Client: What part of the target does the binder cover?

Consultant: A mostly helical surface, with an adjoining loop, on centrosomal protein of 44 kDa from Acanthomorphata. The structures and all effects on binding are computed predictions, not measurements.

Client: The binder is a 71-residue minibinder, and every mutation is made in it.

The target sequence is: SAFLPIASFSLTTFSPPFAELLMTAGFELIGKTDLRFTDTLYKLLRDVFHYKPVLSKQQFFQLGFSQRKISFICDIINLVLQKHGQLRKVRGLLYSFDVELYVSVIIIINLSVFDDI

The starting binder is: PSVEELMPKVKRRLARIRRRMAEEGSESVSDSLRAAIADAAGEVFAKSADEDASEEEVIRALERLLRVLEN

Computed backbone of the complex, before any changes:
């Protein structure tokens, strides 16, 4: 699915301190198949973010559900952004980038996902 | 050049690419360019968060991202 690259970037690349926190807590996302990545994604959404997904894992892999899939991915983007801000304050990151850079890169990487709407 | 000097340039080039995609369609930006942008941006995020990374390393990552965005 085209949505997995967005989730992967948000969870593993955008915020290295958050990615390290997830790895330390046992949420391994790098080098996984789509199925294993998605299994871990749903676990971390439940356990780290206490987020109730707008669609099931089964629905995520089915054709259709475009509006729910977009809403789901937007929720993930926002949750990661909020967590990064919290960690940035605590760890004193010197070169953290603003929301504009993060959002712009996601849009450019995955604009074709949004074209279907 | 400093981070403060490079960041506006990066933002302007990102805006240019977004405008190109809006006017010419998402296919105007190849999969290889998208991958290169993701890789270069990832390096910027990694160096910015690395407590041991020098300012020069962050600057080099930004310059690499800018070069990718100029192609």
């Amino acid at each position: 699915s085209a949505f997995l690259p967005i989730a992967s970037f948000s969870l593993t690349t955008f915020s290295p301190p958050f990615a390290e926190l997830l790895m330390t807590a046992g949420f391994e996302l790098i080098g996984k198949t789509d199925l294993r990545f998605t299994d871990t994604l749903y676990k971390l959404l439940r356990d780290v973010f206490h987020y109730k997904p707008v669609l099931s894992k089964q629905q995520f892999f089915q054709l259709g559900f475009s509006q729910r899939k977009i809403s789901f991915i937007c929720d993930i983007i926002n949750l990661v952004l909020q967590k990064h801000g919290q960690l940035r304050k605590v760890r004193g990151l010197l070169y953290s980038f603003d929301v504009e850079l993060y959002v712009s890169v996601i849009i450019i990487i995955n604009l074709s996902v949004f074209d279907d709407i | 050049p400093s981070v403060e000097e490079l960041m506006p340039k990066v933002k302007r080039r990102l805006a240019r690419i977004r405008r190109r995609m809006a006017e010419e369609g998402s296919e105007s930006v190849s999969d290889s360019l998208r991958a290169a942008i993701a890789d270069a941006a990832g390096e910027v995020f990694a160096k910015s968060a690395d407590e041991d990374a020098s300012e020069e390393e962050v600057i080099r990552a930004l310059e690499r991202l800018l070069r990718v965005l100029e192609n």

Trial 1 puts K11→P in helix 1 and F45→I in helix 2. What happens?

Consultant: The starting design, our working design for now, has no reliable placement on the target, so its residues have no assignable contacts. Computed binding goes down, and the placement stays uncertain. Proline can disrupt a helix, but the two effects cannot be separated.

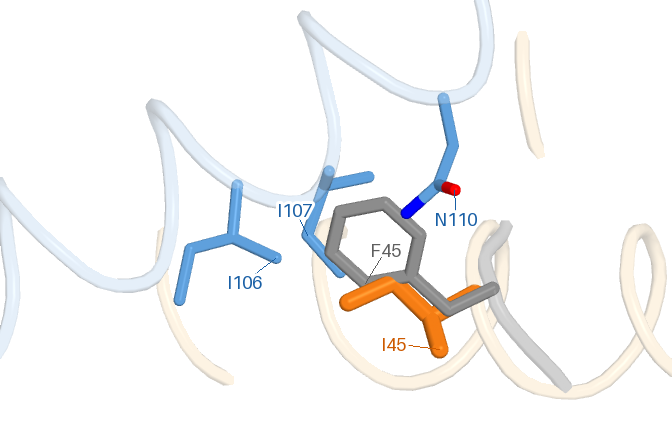
Binder F45→I near target I106, I107 and N110, with the old side chain gray, the new one orange and target residues blue. In every panel, a dashed line is a polar contact in that particular model; some don't hold up in repeat predictions, and the text doesn't count them.

Client: Trial 2 is R18→H, in helix 1.

Consultant: R18 has no known partner at this stage. Predicted binding is reduced. Histidine is shorter and usually uncharged, but no dependable contacts explain the result.

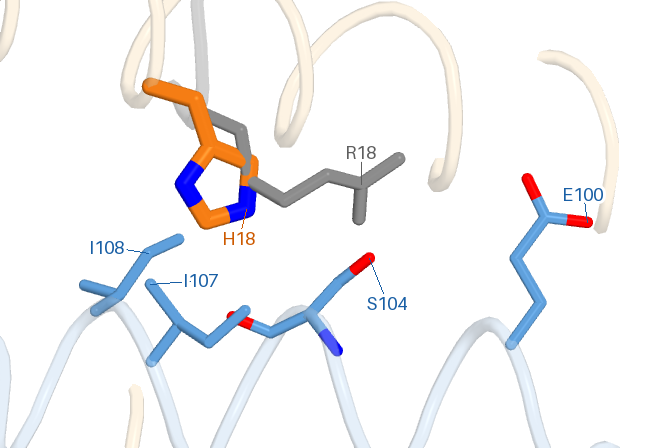
Binder R18→H with target E100, S104, I107 and I108.

Client: And R18→Y in trial 3?

Consultant: Swapping that arginine for a large aromatic ring is predicted to weaken binding. The binder's position remains unresolved.

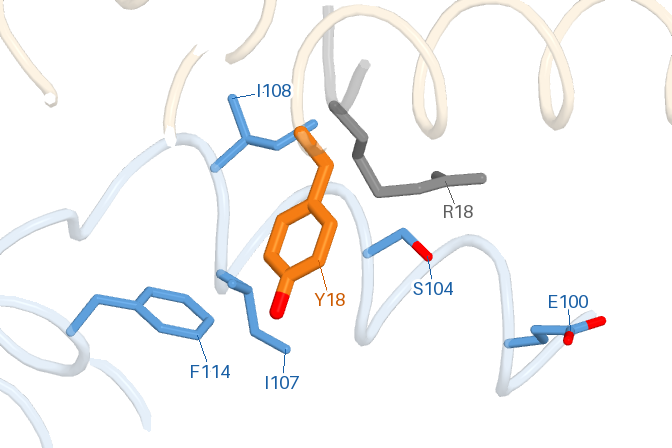
Binder R18→Y near target S104, I107, I108 and F114.

Client: Trial 4 combines S26→T, in a loop, with A41→R, in helix 2.

Consultant: Neither original residue has an established contact. The pair gives a predicted loss, with no trustworthy arrangement to show why.

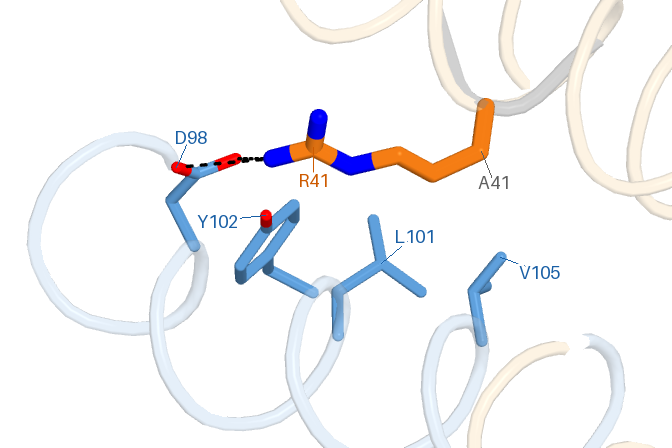
Binder A41→R beside target D98, L101, Y102 and V105.

Client: What about trial 5, S48→D in helix 2?

Consultant: What S48 touches is unknown. Adding a negative charge here is predicted to destabilize the complex, for reasons the uncertain model leaves open.

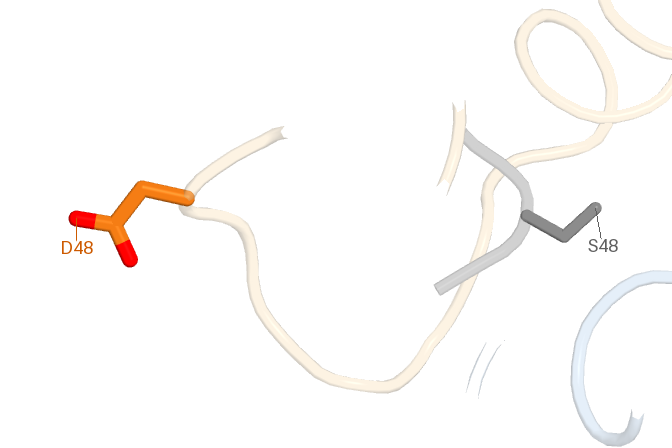
Binder S48→D, with no target residue close enough to draw.

Client: Trial 6 reverses a charge with R18→E.

Consultant: Computed binding goes down. Without a settled placement for either version, I cannot blame a particular repulsion.

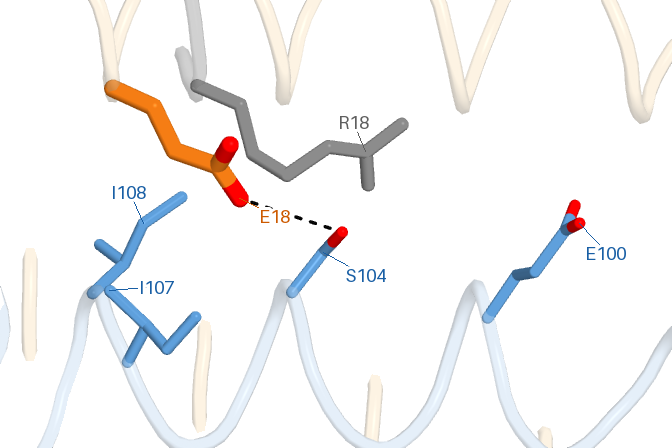
Binder R18→E with target E100, S104, I107 and I108.

Client: Trial 7 pairs L14→F in helix 1 with V44→E in helix 2.

Consultant: Both start as aliphatic residues with no identifiable partners. Predicted binding is reduced, and the still uncertain placement implicates neither the ring nor the charge specifically.

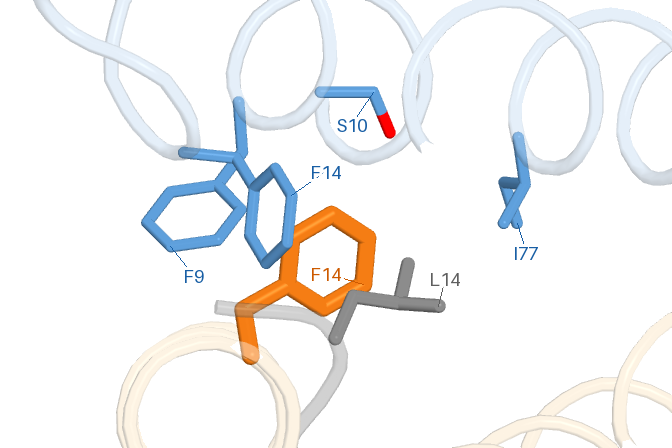
Binder L14→F near target F9, S10, F14 and I77.

Client: How does trial 8 fare, with R18→F and, in helix 2, R34→I?

Consultant: Replacing these arginines, whose contacts are unknown, with hydrophobic residues is a predicted loss. The contacts remain undefined, and the starting sequence is still the working design.

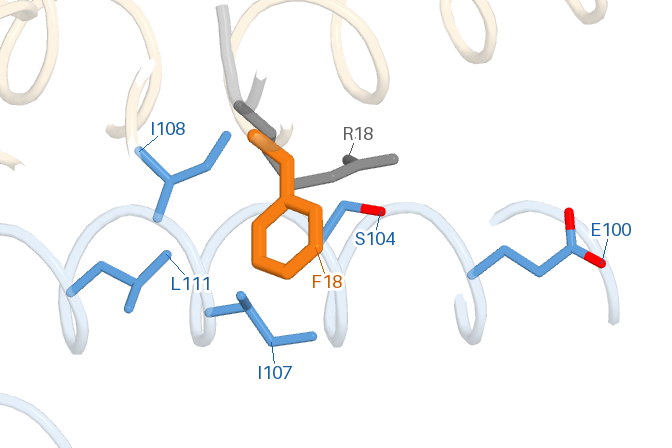
Binder R18→F with target S104, I107, I108 and L111.

Client: Trial 9 brings M21→R in helix 1 and S48→I in helix 2.

Consultant: Neither old residue has a defined partner. Predicted binding is improved, and the binder now has a credible placement. R21 hydrogen-bonds to the backbone of target I107 and forms a salt bridge with target D115. I48 lies against target R88 and makes a backbone hydrogen bond to it. These contacts may anchor the binder at separate spots, and both mutations enter the working design.

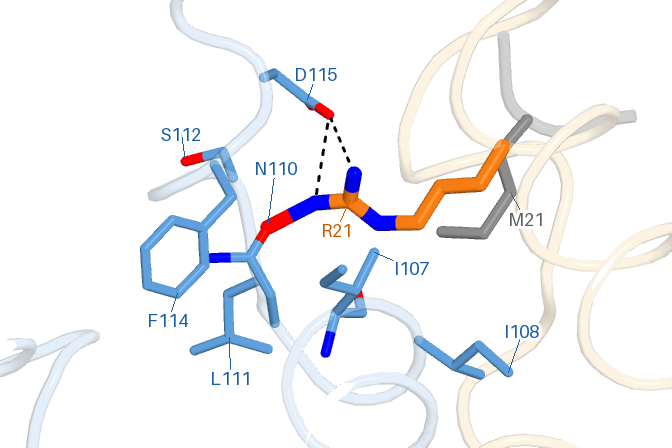
Binder M21→R among target I107, I108, L111 and D115.

Client: Trial 10 tries L14→F alone.

Consultant: Binder L14 rests against target S104. The mutation brings a large predicted loss, and the placement becomes unreliable. The rigid ring probably needs more room than this spot offers.

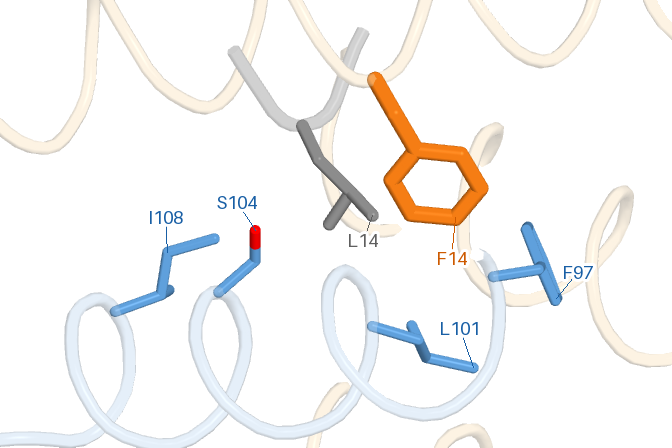
Binder L14→F with target F97, L101, S104 and I108.

Client: Trial 11 is E51→W, in a loop.

Consultant: E51 makes no consistent contact with the target. Tryptophan is predicted to weaken binding and leaves the binder without a clear position. The contacts do not explain this, and E51 stays.

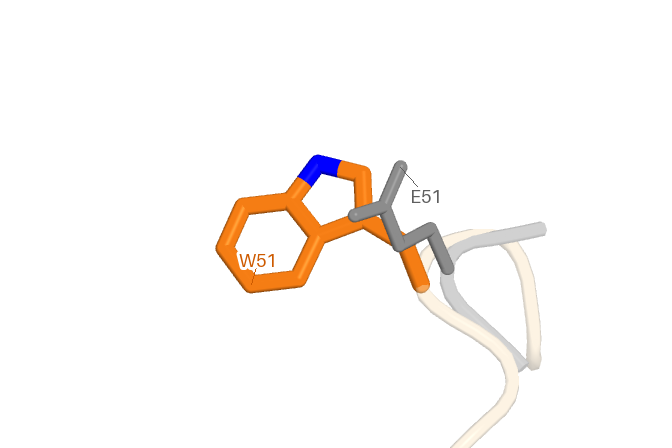
Binder E51→W, with no target residue within drawing range.

Client: Trial 12 restores methionine with R21→M.

Consultant: R21 holds the backbone of target I107 and pairs with target D115. Computed binding goes down, and the defined placement disappears. Methionine can make neither polar interaction, which likely matters. So I48 alone is insufficient, and R21 stays.

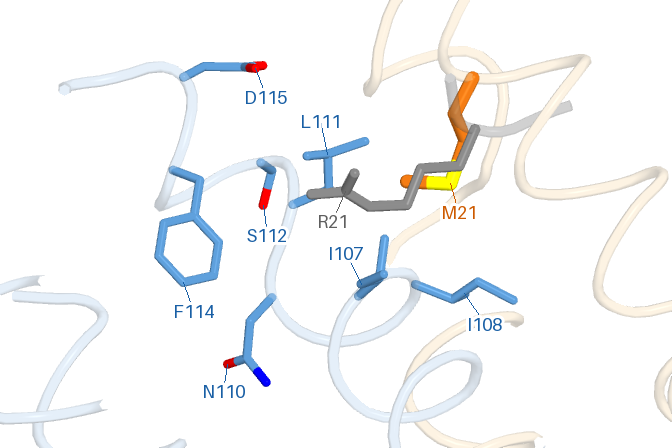
Binder R21→M among target I107, I108, L111 and D115.

Client: What does V10→I, in helix 1, do in trial 13?

Consultant: V10 touches target F97. The mutation is predicted to stabilize the complex. Isoleucine meets the same ring, perhaps more snugly with its extra carbon, and joins the working design.

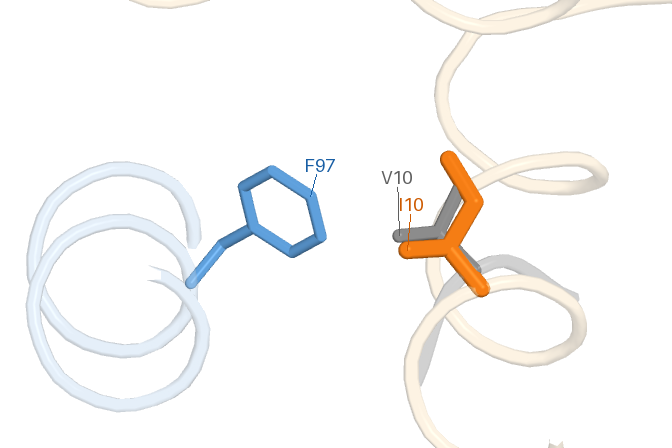
Binder V10→I beside target F97.

Client: Trial 14 is R34→V.

Consultant: R34 lies against target I108 and I109. Computed binding goes up sharply. Valine keeps those partners, and a compact nonpolar group probably suits them better than a long charged one. Elsewhere, binder F45 reaches target T13, and binder S26 leaves target L111. R21 gains a hydrogen bond to the backbone of target I108 but loses its salt bridge with D115, so that bridge appears dispensable here. V34 is carried forward.

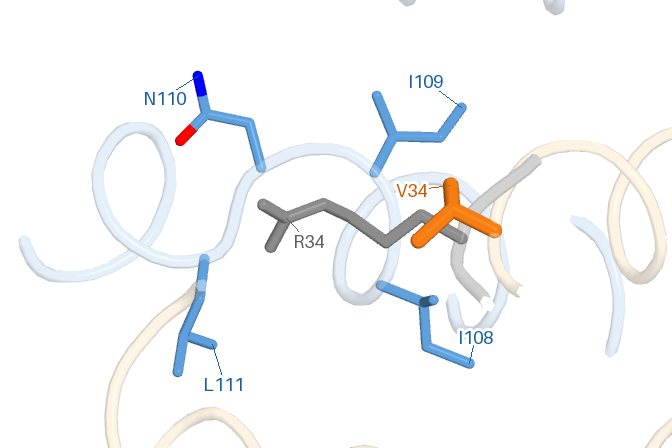
Binder R34→V with target I108, I109, N110 and L111.

Client: Trial 15 makes M7→W and R18→K, both in helix 1.

Consultant: M7 touches target F97, while R18 hydrogen-bonds to target S104 and leans on S104, I107 and I108. Together the mutations give a large predicted gain, and both are kept. W7 spreads across target F97, E100 and L101. K18 retains the hydrogen bond and the isoleucine contacts.

Target F97 also gains binder V3 and V44 as partners while losing I10 and K11. V3 reaches target Y95 too, and F45 leaves target T13. The broad tryptophan ring plausibly covers this patch better, but neither mutation is tested alone.

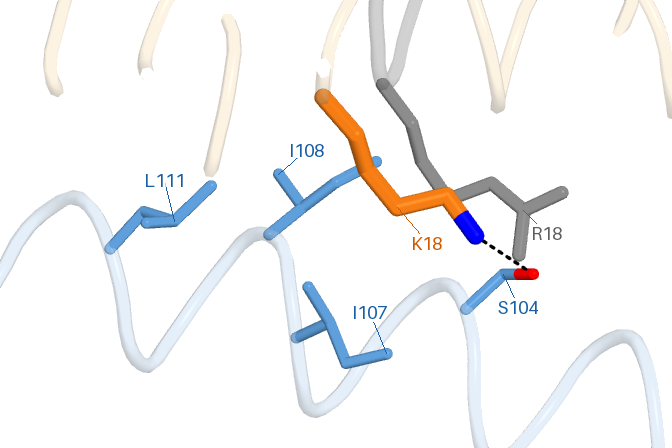
Binder R18→K with target S104, I107, I108 and L111.

Client: Trial 16 is L62→I, in helix 3.

Consultant: L62 sits against target F97. Predicted binding is essentially unchanged. Isoleucine touches the same ring, suggesting that either shape fits. The working design keeps L62.

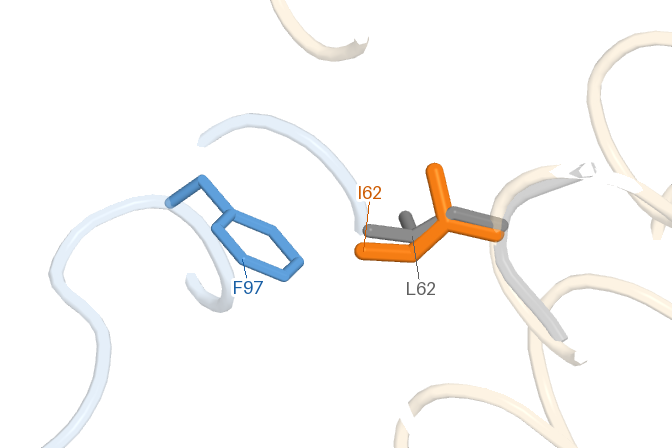
Binder L62→I beside target F97.

Client: Trial 17 combines K18→R with A38→V in helix 2.

Consultant: K18 hydrogen-bonds to target S104 and contacts I107 and I108, while A38 touches target F9. Computed binding stays about level. Arginine reproduces the lysine's contacts, and V38 adds target I109. Both positions seem tolerant, although opposing effects could cancel. Neither mutation is kept.

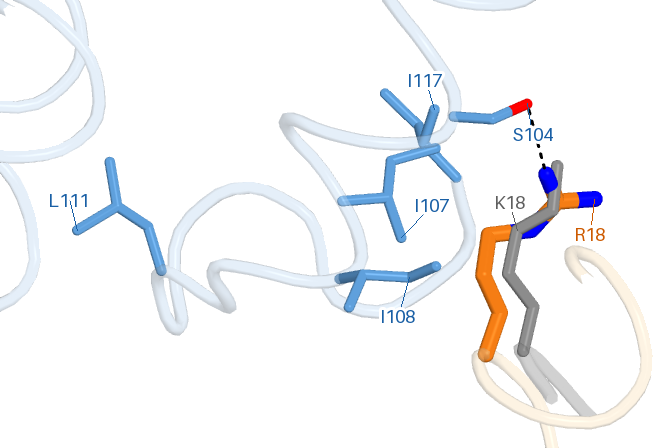
Binder K18→R near target S104, I107, I108 and L111.

Client: Which design comes out best overall?

Consultant: The one from trial 15, carrying M7→W, V10→I, R18→K, M21→R, R34→V and S48→I. Its predicted binding is far stronger than the start's, and its interface is modelled with confidence.

Its sequence is: PSVEELWPKIKRRLARIKRRRAEEGSESVSDSLVAAIADAAGEVFAKIADEDASEEEVIRALERLLRVLEN

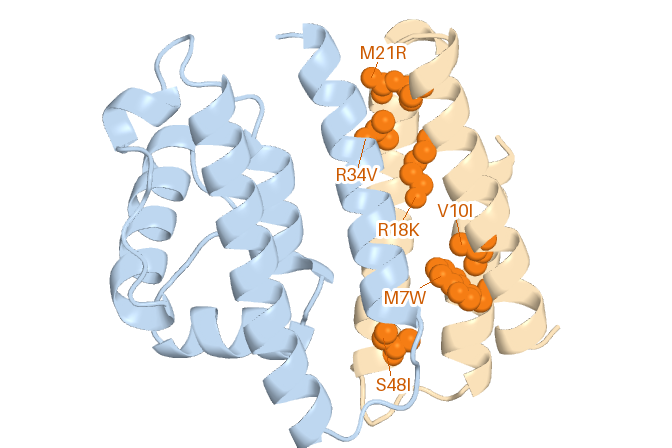
The whole final complex, with the target pale blue, the binder pale orange and side chains that differ from the start as orange spheres.

Client: So what does this target want from a binder?

Consultant: The predictions favor broad hydrophobic coverage. Target F97 and L101 are central: binder W7 and V44 touch both, V3 and L62 meet F97, and A41 and L65 meet L101. Binder F45 spans target F9, F14, D98, L101 and Y102, with A38 also on F9 and A49 on target P16 and P17. In the target's loop, L93 and Y95 now receive binder I48, and Y95 also meets V3 and V58. Binder I10 helps when introduced but ends without a steady contact.

Along the target helix, the predictions favor a compact nonpolar residue at binder position 34, against I108 and I109, with binder I17 also on I108. Long, positively charged side chains suit the neighboring positions. Lysine or arginine at 18 can hydrogen-bond to target S104, binder K11 forms a salt bridge with target E100, and binder R21 ends up against target L111.

They disfavor phenylalanine in place of L14, methionine at 21, arginine at 34 and tryptophan at 51. Histidine, tyrosine or glutamate at 18 and aspartate at 48 also look unfavorable, though that evidence comes from designs with no reliable placement.